# Changing an antibody against a HicB-like antitoxin domain

A phenylalanine on a β-strand stands out at this site on a bacterial HicB-like antitoxin domain-containing protein, with loops and a hydrophobic stretch of helix nearby. The binder is an antibody Fv, numbered sequentially along each chain.

Target: MKTINVEIWKSEKFYIAKCLEYSNCFTQGKTIEETIRNIKEVIYLILNIKKPKLNIILKDSLVEAL

Starting design: VH: QVQLVQSGAEVKKPGASVKVSCKASGYTFTNYTDHWVRQAPGQGLEWMGYIPMYIDIIEYNQKFKDRVTMTRDTSTSTVYMELSSLRSEDTAVYYCARSDLLHLGILYWGQGTLVTVSS VL: DVVMTQSPLSLPVTLGQPASISCRSSQSLQFSNGVNFLHWFQQRPGQSPRRLIYKASNRDSGVPDRFSGSGSGTDFTLKISRVEAEDVGVYYCSQELQLPYTFGGGTKVEIK

Modelled complex:
């Protein structure tokens, strides 16, 4: 199973996660850890993959305080 | 259960803008996303973009990215699509549509809004 | 953009006879786990589209069992085992794997 690329960035109140390989795969969370848990659940619902291998890509807005 | 009701038909001149609303009624899951799809008379379907109600992510078809703006009002469960710099080829029925996470795709459709662009 | 090509463009059929509609994509719609992000819609005259089939072969609730979908990768088929008068309309395939989402050009089914 290929590694799934997930971008994470911060919006106003939430961290947002989006899969790069397909368009209906996104979620949010209050913390980065919650957001990662949530995107794994979305991947399970979409693709029926219980233990996906993820490559987490942190976007500039997450890395740099605005 | 889910009903998508759109604002009424509009007639516009070239160069104007149009803003179409779409309001959900009934009970909905929070894991849904609203899409805008248009259909020119006698033509097929063209996807314009999507906007989730509660997640801060928006995607536009690059064909429209400089002319389309999608917004939402969570307090009224209403989404909006605004298309600017209208041309005659923008004459179409504009549909809002909703995808859900259980079926992984667009499932519910509004009744459509006819936008006519004529000089 | 993923180009979706349908054939035929027009499909006149006799009541009670089978109909078959082809959809081909310019790129594979199959994800690495075997899921195909290909859907089929029906648009009756004067109505909004209605989804019939999702993920290539899954019939939505309330869709008659005379409708079936098959195929994978780049080649997909919608079949109607016995066409009824209510099946008149335009049928579209769509892909929801890559942005922008794209639709086939449509196949108009008519009773001859």
């Amino acid at each position: 199973m290929k590694t799934i690329n997930v971008e994470i960035w911060k919006s106003e109140k939430f961290y947002i996660a989006k899969c790069l390989e397909y368009s209906n795969c996104f979620t949010q969370g209050k913390t980065i850890e919650e957001t990662i848990r949530n995107i794994k659940e979305v991947i399970y619902l979409i693709l029926n993959i219980k233990k996906p291998k993820l490559n987490i890509i942190l976007k500039d807005s997450l890395v740099e305080a605005l | 259960q889910v009903q998508l009701v759109q604002s009424g038909a509009e007639v516009k001149k070239p160069g104007a803008s149009v803003k179409v609303s779409c309001k959900a009624s009934g009970y909905t899951f929070t894991n849904y996303t609203d899409h805008w799809v248009r259909q020119a008379p006698g033509q097929g379907l063209e996807w314009m973009g999507y906007i989730p109600m509660y997640i801060d992510i928006i995607e536009y078809n690059q064909k429209f990215k400089d002319r389309v703006t999608m917004t939402r009002d969570t307090s009224t469960s209403t989404v909006y699509m605004e298309l600017s710099s209208l041309r005659s080829e923008d004459t179409a029925v504009y549909y809002c549509a909703r995808s859900d996470l259980l079926h992984l795709g667009i499932l519910y459709w509004g009744q459509g809004t006819l936008v006519t662009v004529s000089s | 953009d993923v180009v979706m090509t349908q054939s035929p463009l027009s499909l006149p059929v006799t009541l009670g006879q089978p109909a078959s509609i082809s959809c081909r994509s310019s790129q594979s719609l199959q994800f690495s786990n075997g899921v195909n992000f290909l859907h089929w819609f029906q648009q009756r005259p004067g109505q909004s589209p209605r989804r019939l089939i999702y993920k290539a072969s899954n019939r939505d609730s309330g869709v008659p069992d005379r409708f079936s979908g098959s195929g994978s990768g780049t080649d997909f088929t919608l079949k109607i085992s016995r066409v009824e008068a209510e099946d008149v309309g335009v049928y579209y395939c769509s892909q929801e794997l890559q942005l922008p989402y794209t639709f086939g050009g449509g196949t108009k089914v008519e009773i001859k």

All structures and binding effects here are computed, and none is tested experimentally. Each variant is compared with the incumbent, the best design so far.

## Heavy-chain p.Tyr50Arg and p.Asp56Lys

Problem: Tyr50 packs against target Phe26 and hydrogen-bonds to the target Ser23 backbone, while Asp56 grazes target Trp9, Ser11 and Ile16. What happens when both become basic?

Solution: The variant is inferior by the score and has no reliable pose. Added positive charge near target Lys18, or the missing ring, may be responsible.

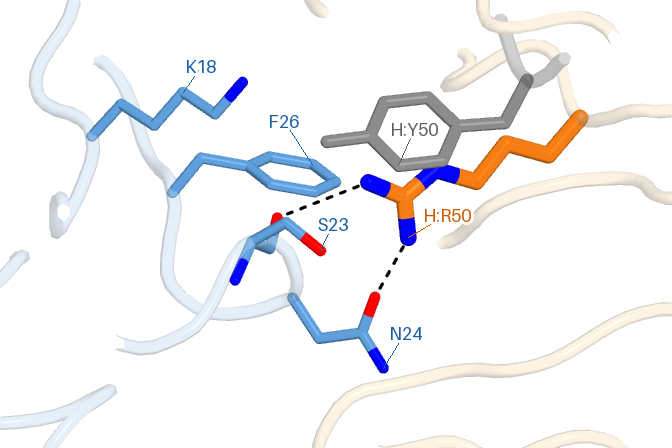
Heavy-chain p.Tyr50Arg near target Lys18, Ser23 and Phe26, with the old side chain gray, the new orange and target residues blue. Each close-up shows one of several predicted models, with close polar atoms joined by dashes; the text follows the consensus of the predictions, so the two can differ.

## Light-chain p.Phe37Met and p.Glu96Asp

Problem: Phe37 rests on target Ile46 and Leu47, and Glu96 only brushes target Asn24. How do methionine and a shorter acid fare?

Solution: The score rates the pair superior, and both carry forward. Asp96 hydrogen-bonds to Asn24, perhaps outweighing lost packing: Met37 has no steady contact, and heavy-chain Leu104 leaves target Ile46.

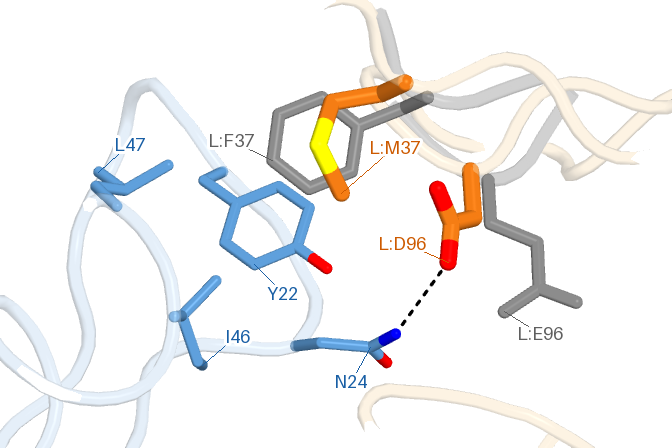
Light-chain p.Phe37Met and p.Glu96Asp with target Asn24, Ile46 and Leu47.

## Heavy-chain p.Tyr50Asn and p.Ile55Leu

Problem: Tyr50 touches target Ser23 and Phe26, and Ile55 lies across target Ile16, Phe26, Thr27 and Gln28. What follows from an amide and an isomer?

Solution: This variant is far inferior, with no trustworthy pose. Both changes alter the covering of Phe26, a plausible cause, though their effects cannot be separated.

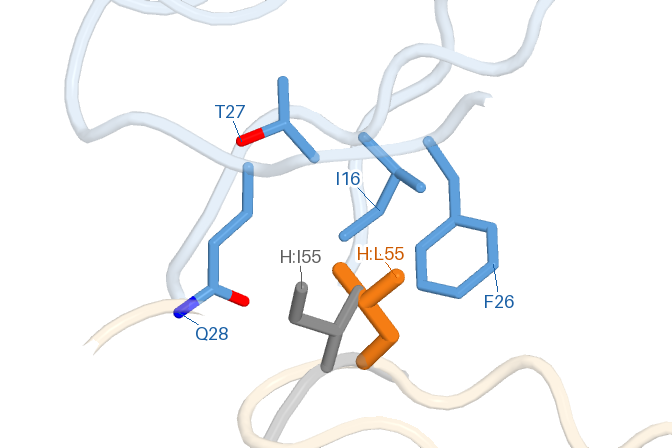
Heavy-chain p.Ile55Leu with target Ile16, Phe26, Thr27 and Gln28.

## Heavy-chain p.Ile57Leu

Problem: Ile57 packs against target Trp9, Lys18 and Phe26. Does moving its branch point matter?

Solution: Leucine is superior by the score and joins the incumbent. It has the same partners, so its own contacts do not explain the gain. Farther away, light-chain Asn33 gains a hydrogen bond to the target Asn48 backbone, Asp96 now bonds target Asn24 through backbone, and Tyr101 loses its bond to target Ser23.

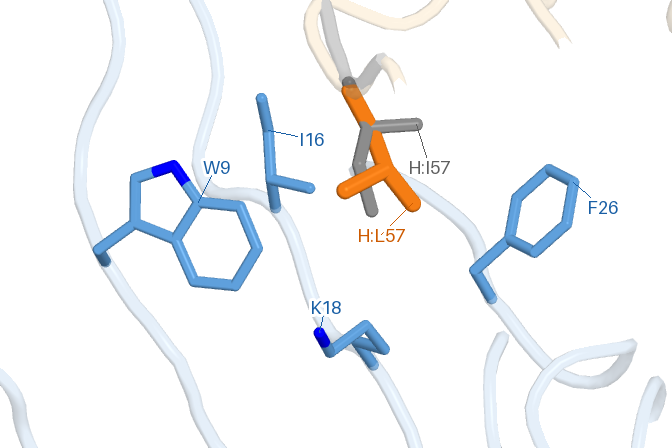
Heavy-chain p.Ile57Leu with target Trp9, Lys18 and Phe26.

## Heavy-chain p.Asp56Gly and p.Leu104Asp, light-chain p.Asn33Asp

Problem: Asp56 hydrogen-bonds to target Ser11, Leu104 touches target Leu45, and Asn33 bonds to the backbone of target Leu47 and Asn48. What does relocating negative charge do?

Solution: The result is far inferior, and its pose is uncertain. An acid may suit the hydrophobic helix poorly, and aspartate lacks asparagine's hydrogen-bond donor, but no change is isolated.

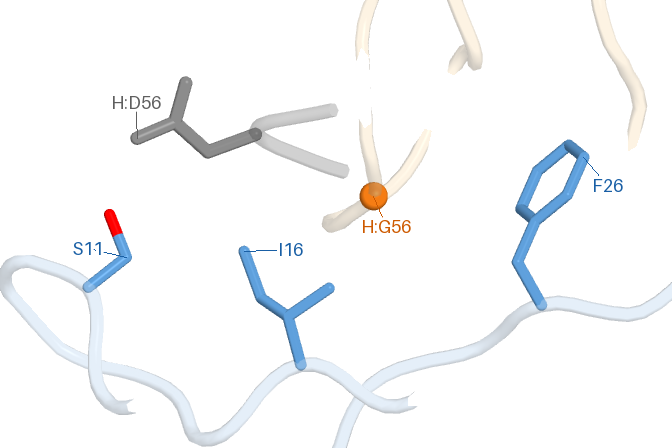
Heavy-chain p.Asp56Gly, laid onto the earlier pose, near target Ser11, Ile16 and Phe26.

## Light-chain p.Val35Gln and p.Asp96Leu

Problem: Val35 skims target Ile46, Leu47 and Asn48, while Asp96 makes a backbone hydrogen bond with target Asn24. How does exchanging polar and nonpolar character work out?

Solution: By the score, it is far inferior. Gln35 adds nothing and Leu96 loses the bond. Heavy-chain Leu101 and Leu104 also lose helix contacts, suggesting a wider loosening.

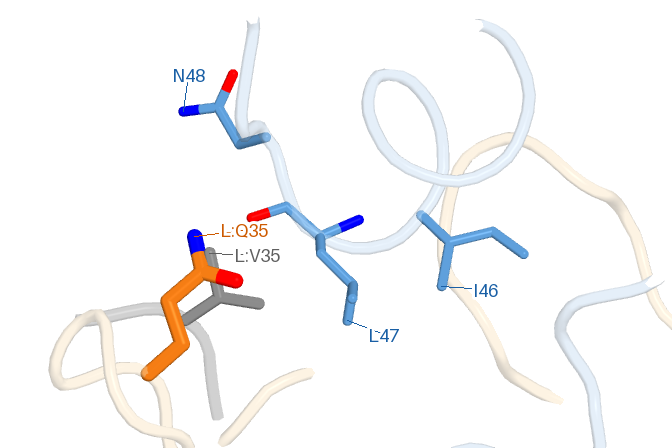
Light-chain p.Val35Gln beside target Ile46, Leu47 and Asn48.

## Heavy-chain p.Leu57Pro

Problem: Leu57 sits against target Trp9, Lys18 and Phe26. What does proline do here?

Solution: Proline is far inferior and yields no dependable pose. Its short ring and constrained backbone probably disrupt the loop's fit against the strands.

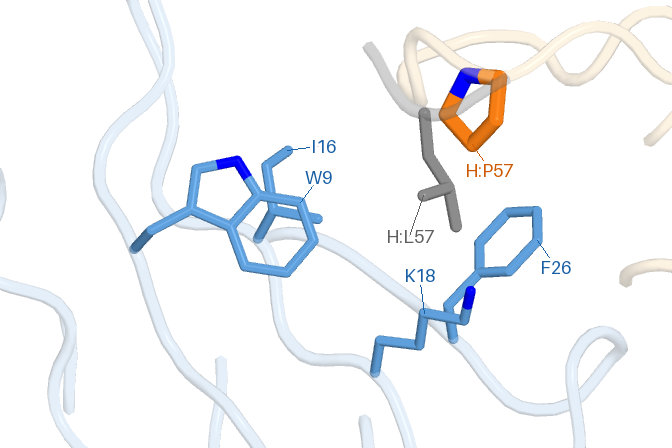
Heavy-chain p.Leu57Pro with target Trp9, Lys18 and Phe26.

## Light-chain p.Val35Leu and p.Tyr101Leu

Problem: Val35 hardly reaches target Ile46, Leu47 and Asn48, and Tyr101 now just grazes target Ser23 and Asn24. How do two leucines compare?

Solution: They are superior by the score, and both stay. Leu35 packs against target Leu47, plausibly through its longer reach, while Leu101 remains marginal. Light-chain Phe31, Asn33 and Met37 gain contacts with target Glu21, Ile49 and Tyr22 respectively, although the heavy chain loses some packing.

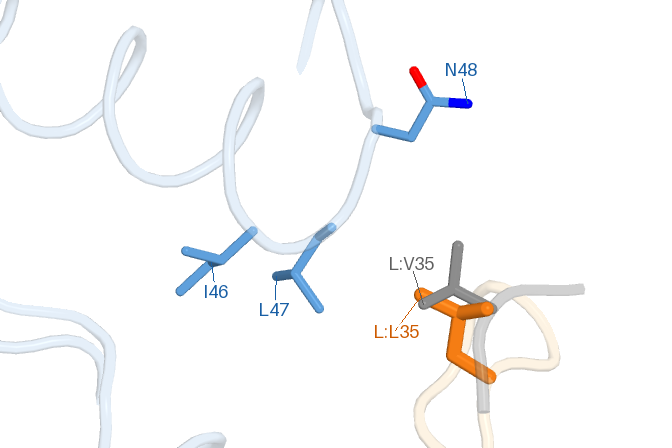
Light-chain p.Val35Leu beside target Ile46, Leu47 and Asn48.

## Heavy-chain p.Ile58Thr, p.Leu101Phe and p.Leu104Gly

Problem: Ile58 has no steady target contact, Leu101 touches target Val42, and Leu104 touches target Ile46. What comes of redistributing bulk?

Solution: A superior score makes this the incumbent. Phe101 spans target Val42, Leu45 and Ile46 and makes a backbone hydrogen bond with target Asn24. Gly104 may make room for the ring, and Thr58 still lacks steady contact. Heavy-chain Thr33 and Tyr50 lose their packing on target Phe26. Credit belongs to the combination.

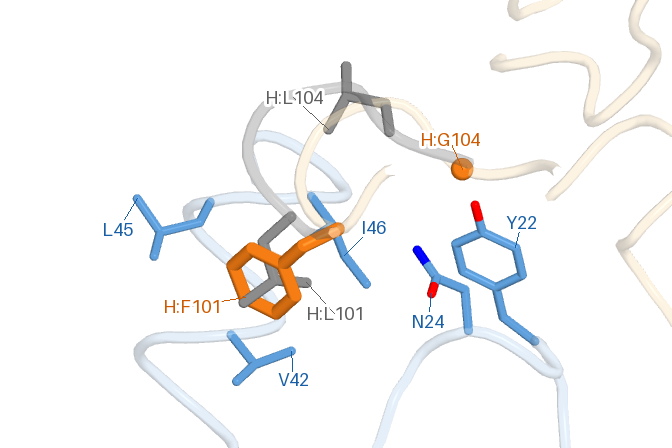
Heavy-chain p.Leu101Phe and p.Leu104Gly with target Asn24, Val42, Leu45 and Ile46.

## Heavy-chain p.Pro52Gly and p.Phe101Tyr, light-chain p.Leu35Tyr

Problem: Pro52 touches target Phe26, Phe101 covers the target helix, and Leu35 meets target Leu47. What is the effect of a glycine and two tyrosines?

Solution: The score is about level, so the incumbent stands. Gly52 loses contact, Tyr101 keeps only target Asn24 and Leu45, and Tyr35 still meets Leu47. New packing by heavy-chain Thr33 on Phe26 and Leu102 on Leu45 may compensate.

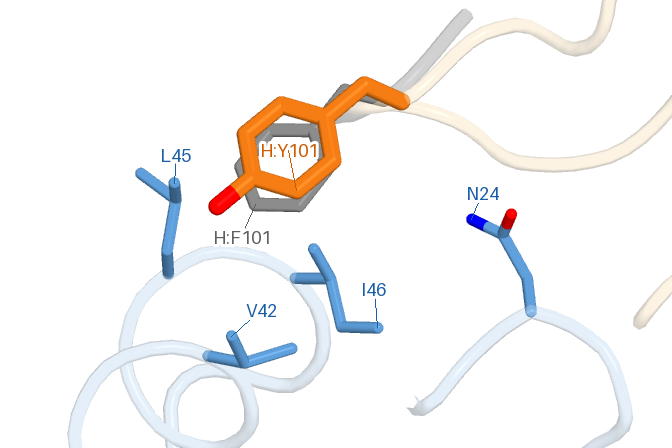
Heavy-chain p.Phe101Tyr with target Asn24, Val42, Leu45 and Ile46.

## Heavy-chain p.Asp56His

Problem: Asp56 hydrogen-bonds to target Ser11. How does an imidazole ring compare?

Solution: The two are comparable, and aspartate stays. His56 packs against target Phe14 and hydrogen-bonds to target Gln28, apparently trading one set of contacts for another of similar value.

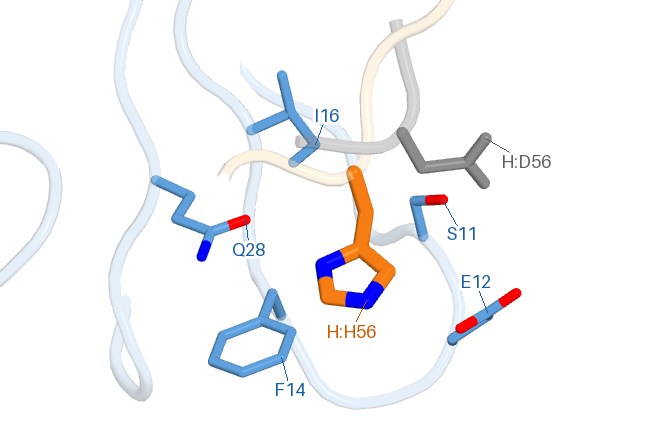
Heavy-chain p.Asp56His with target Ser11, Phe14 and Gln28.

## Heavy-chain p.Leu57Ile and p.Phe101Leu

Problem: Leu57 contacts target Trp9, Lys18 and Phe26, while Phe101 contacts target Asn24, Val42, Leu45 and Ile46. What if both revert to their starting identities?

Solution: The double reversion is far inferior. Ile57 keeps its partners and adds target Ile16, but Leu101 merely grazes Ile46. With glycine at heavy-chain 104, the helix is probably left poorly covered. Isoleucine may also contribute, given the earlier comparison.

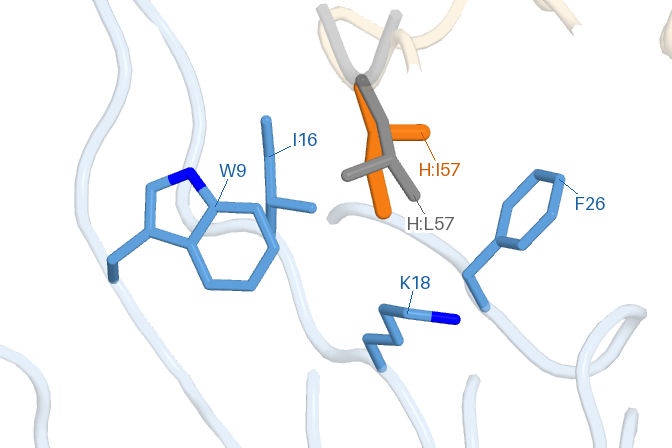
Heavy-chain p.Leu57Ile with target Trp9, Ile16, Lys18 and Phe26.

## Light-chain p.Ser32Lys and p.Asp96Ser

Problem: Ser32 touches target Lys2, and Asp96 now makes a backbone hydrogen bond with target Ser23. What does a more positive light chain do?

Solution: The score marks it far inferior. Ser96 retains the bond, but Lys32 only brushes target Met1, possibly repelled by Lys2. Heavy-chain Asp56 and Phe101 also lose target Ser11 and Leu45 respectively.

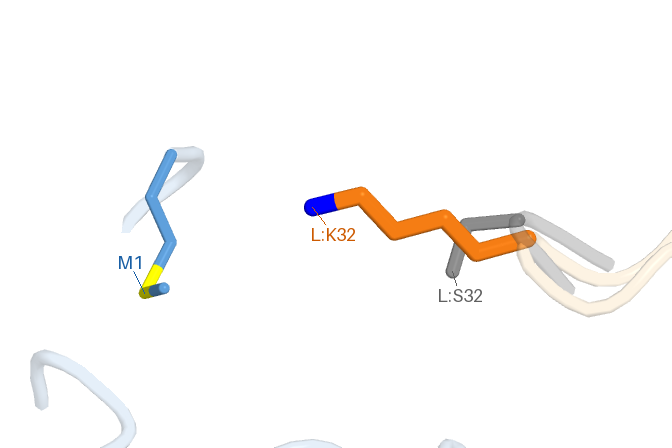
Light-chain p.Ser32Lys near target Met1, with the old binder laid onto the new pose.

## Heavy-chain p.Leu102Gly and p.Gly104Leu, light-chain p.Asn33Glu

Problem: Leu102 skims target Leu45 and Ile46, Gly104 skims target Tyr22 and Asn24, and Asn33 bonds to the target Leu47 backbone and touches target Ile49. How does this rearrangement fare?

Solution: It is inferior to the incumbent. Gly102 and Glu33 have no steady contacts, and Leu104 adds little. Heavy-chain Phe101 loses its bond with Asn24, perhaps through crowding by the leucine.

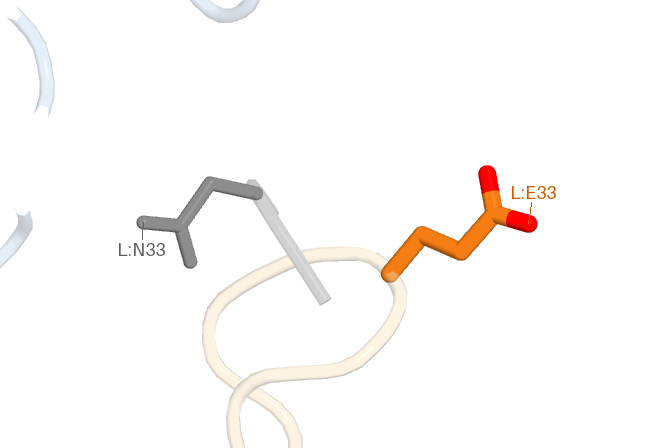
Light-chain p.Asn33Glu, with the old binder laid onto the new pose and no target residue near enough to draw.

## Heavy-chain p.Ile55Asn and p.Asp56Ala

Problem: Ile55 covers target Ile16, Phe26, Thr27 and Gln28, and Asp56 bonds to target Ser11. What happens when their polarities are reversed?

Solution: This pair scores as far inferior. Asn55 loses steady contact, and Ala56 barely reaches target Trp9 and Ser11. Heavy-chain Tyr54 takes up some packing but loses its hydrogen bond with Gln28. An amide is probably a poor cover for this largely nonpolar patch.

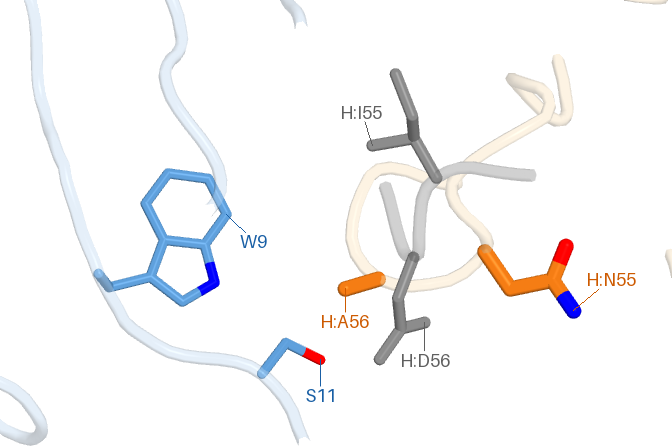
Heavy-chain p.Ile55Asn and p.Asp56Ala near target Trp9 and Ser11, with the old binder laid onto the new pose.

## Heavy-chain p.Asp56Ser, light-chain p.Phe31Ala and p.Leu97Gln

Problem: Asp56 bonds to target Ser11, and Phe31 packs against target Ile4, Glu21, Tyr22 and Leu47. Leu97 touches Tyr22 and pairs backbones with target Ser23. What do smaller or more polar replacements do?

Solution: The variant is far inferior, with no convincing pose. Stripping hydrophobic cover from Tyr22 is a likely cause, though the changes are not tested apart.

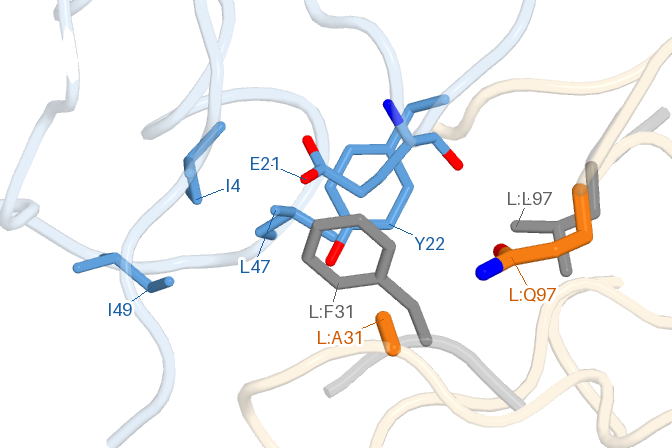
Light-chain p.Phe31Ala and p.Leu97Gln with target Ile4, Glu21, Tyr22 and Leu47.

## What this target wants from a binder

The best design carries heavy-chain p.Ile57Leu, p.Ile58Thr, p.Leu101Phe and p.Leu104Gly, with light-chain p.Val35Leu, p.Phe37Met, p.Glu96Asp and p.Tyr101Leu. It is far superior to the start by the score, and its predicted interface is confident.

Final design: VH: QVQLVQSGAEVKKPGASVKVSCKASGYTFTNYTDHWVRQAPGQGLEWMGYIPMYIDLTEYNQKFKDRVTMTRDTSTSTVYMELSSLRSEDTAVYYCARSDFLHGGILYWGQGTLVTVSS VL: DVVMTQSPLSLPVTLGQPASISCRSSQSLQFSNGLNMLHWFQQRPGQSPRRLIYKASNRDSGVPDRFSGSGSGTDFTLKISRVEAEDVGVYYCSQDLQLPLTFGGGTKVEIK

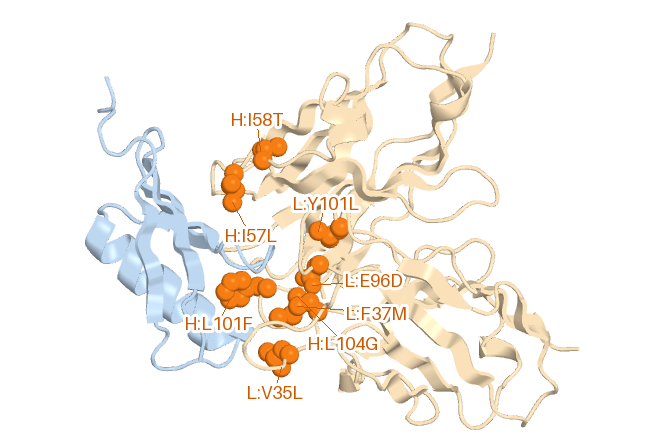
The final complex, with the target pale blue, the binder pale orange and side chains differing from the start as orange spheres.

The predictions favor hydrophobic cover in three places. Heavy-chain Ile55 and Leu57 lie on the strands around target Phe26. Heavy-chain Phe101, paired with a small residue at 104, covers target Val42, Leu45 and Ile46. Light-chain Phe31, Leu35 and Leu97 surround target Tyr22 and Leu47.

Polar contacts complete the modeled interface. Heavy-chain Glu59 forms a salt bridge with target Lys18, and heavy-chain 56 accepts aspartate or histidine. Light-chain Asn33 and Lys55 bond to the target backbone at the helix end, while Asp96 and Leu97 make backbone bonds with target Ser23.

The predictions disfavor proline at heavy-chain 57. Less certainly, because the changes come in groups, they argue against replacing heavy-chain Tyr50 or light-chain Asp96, acids at light-chain 33, positive charge near the target's lysines, and small or polar substitutes for the main hydrophobic residues.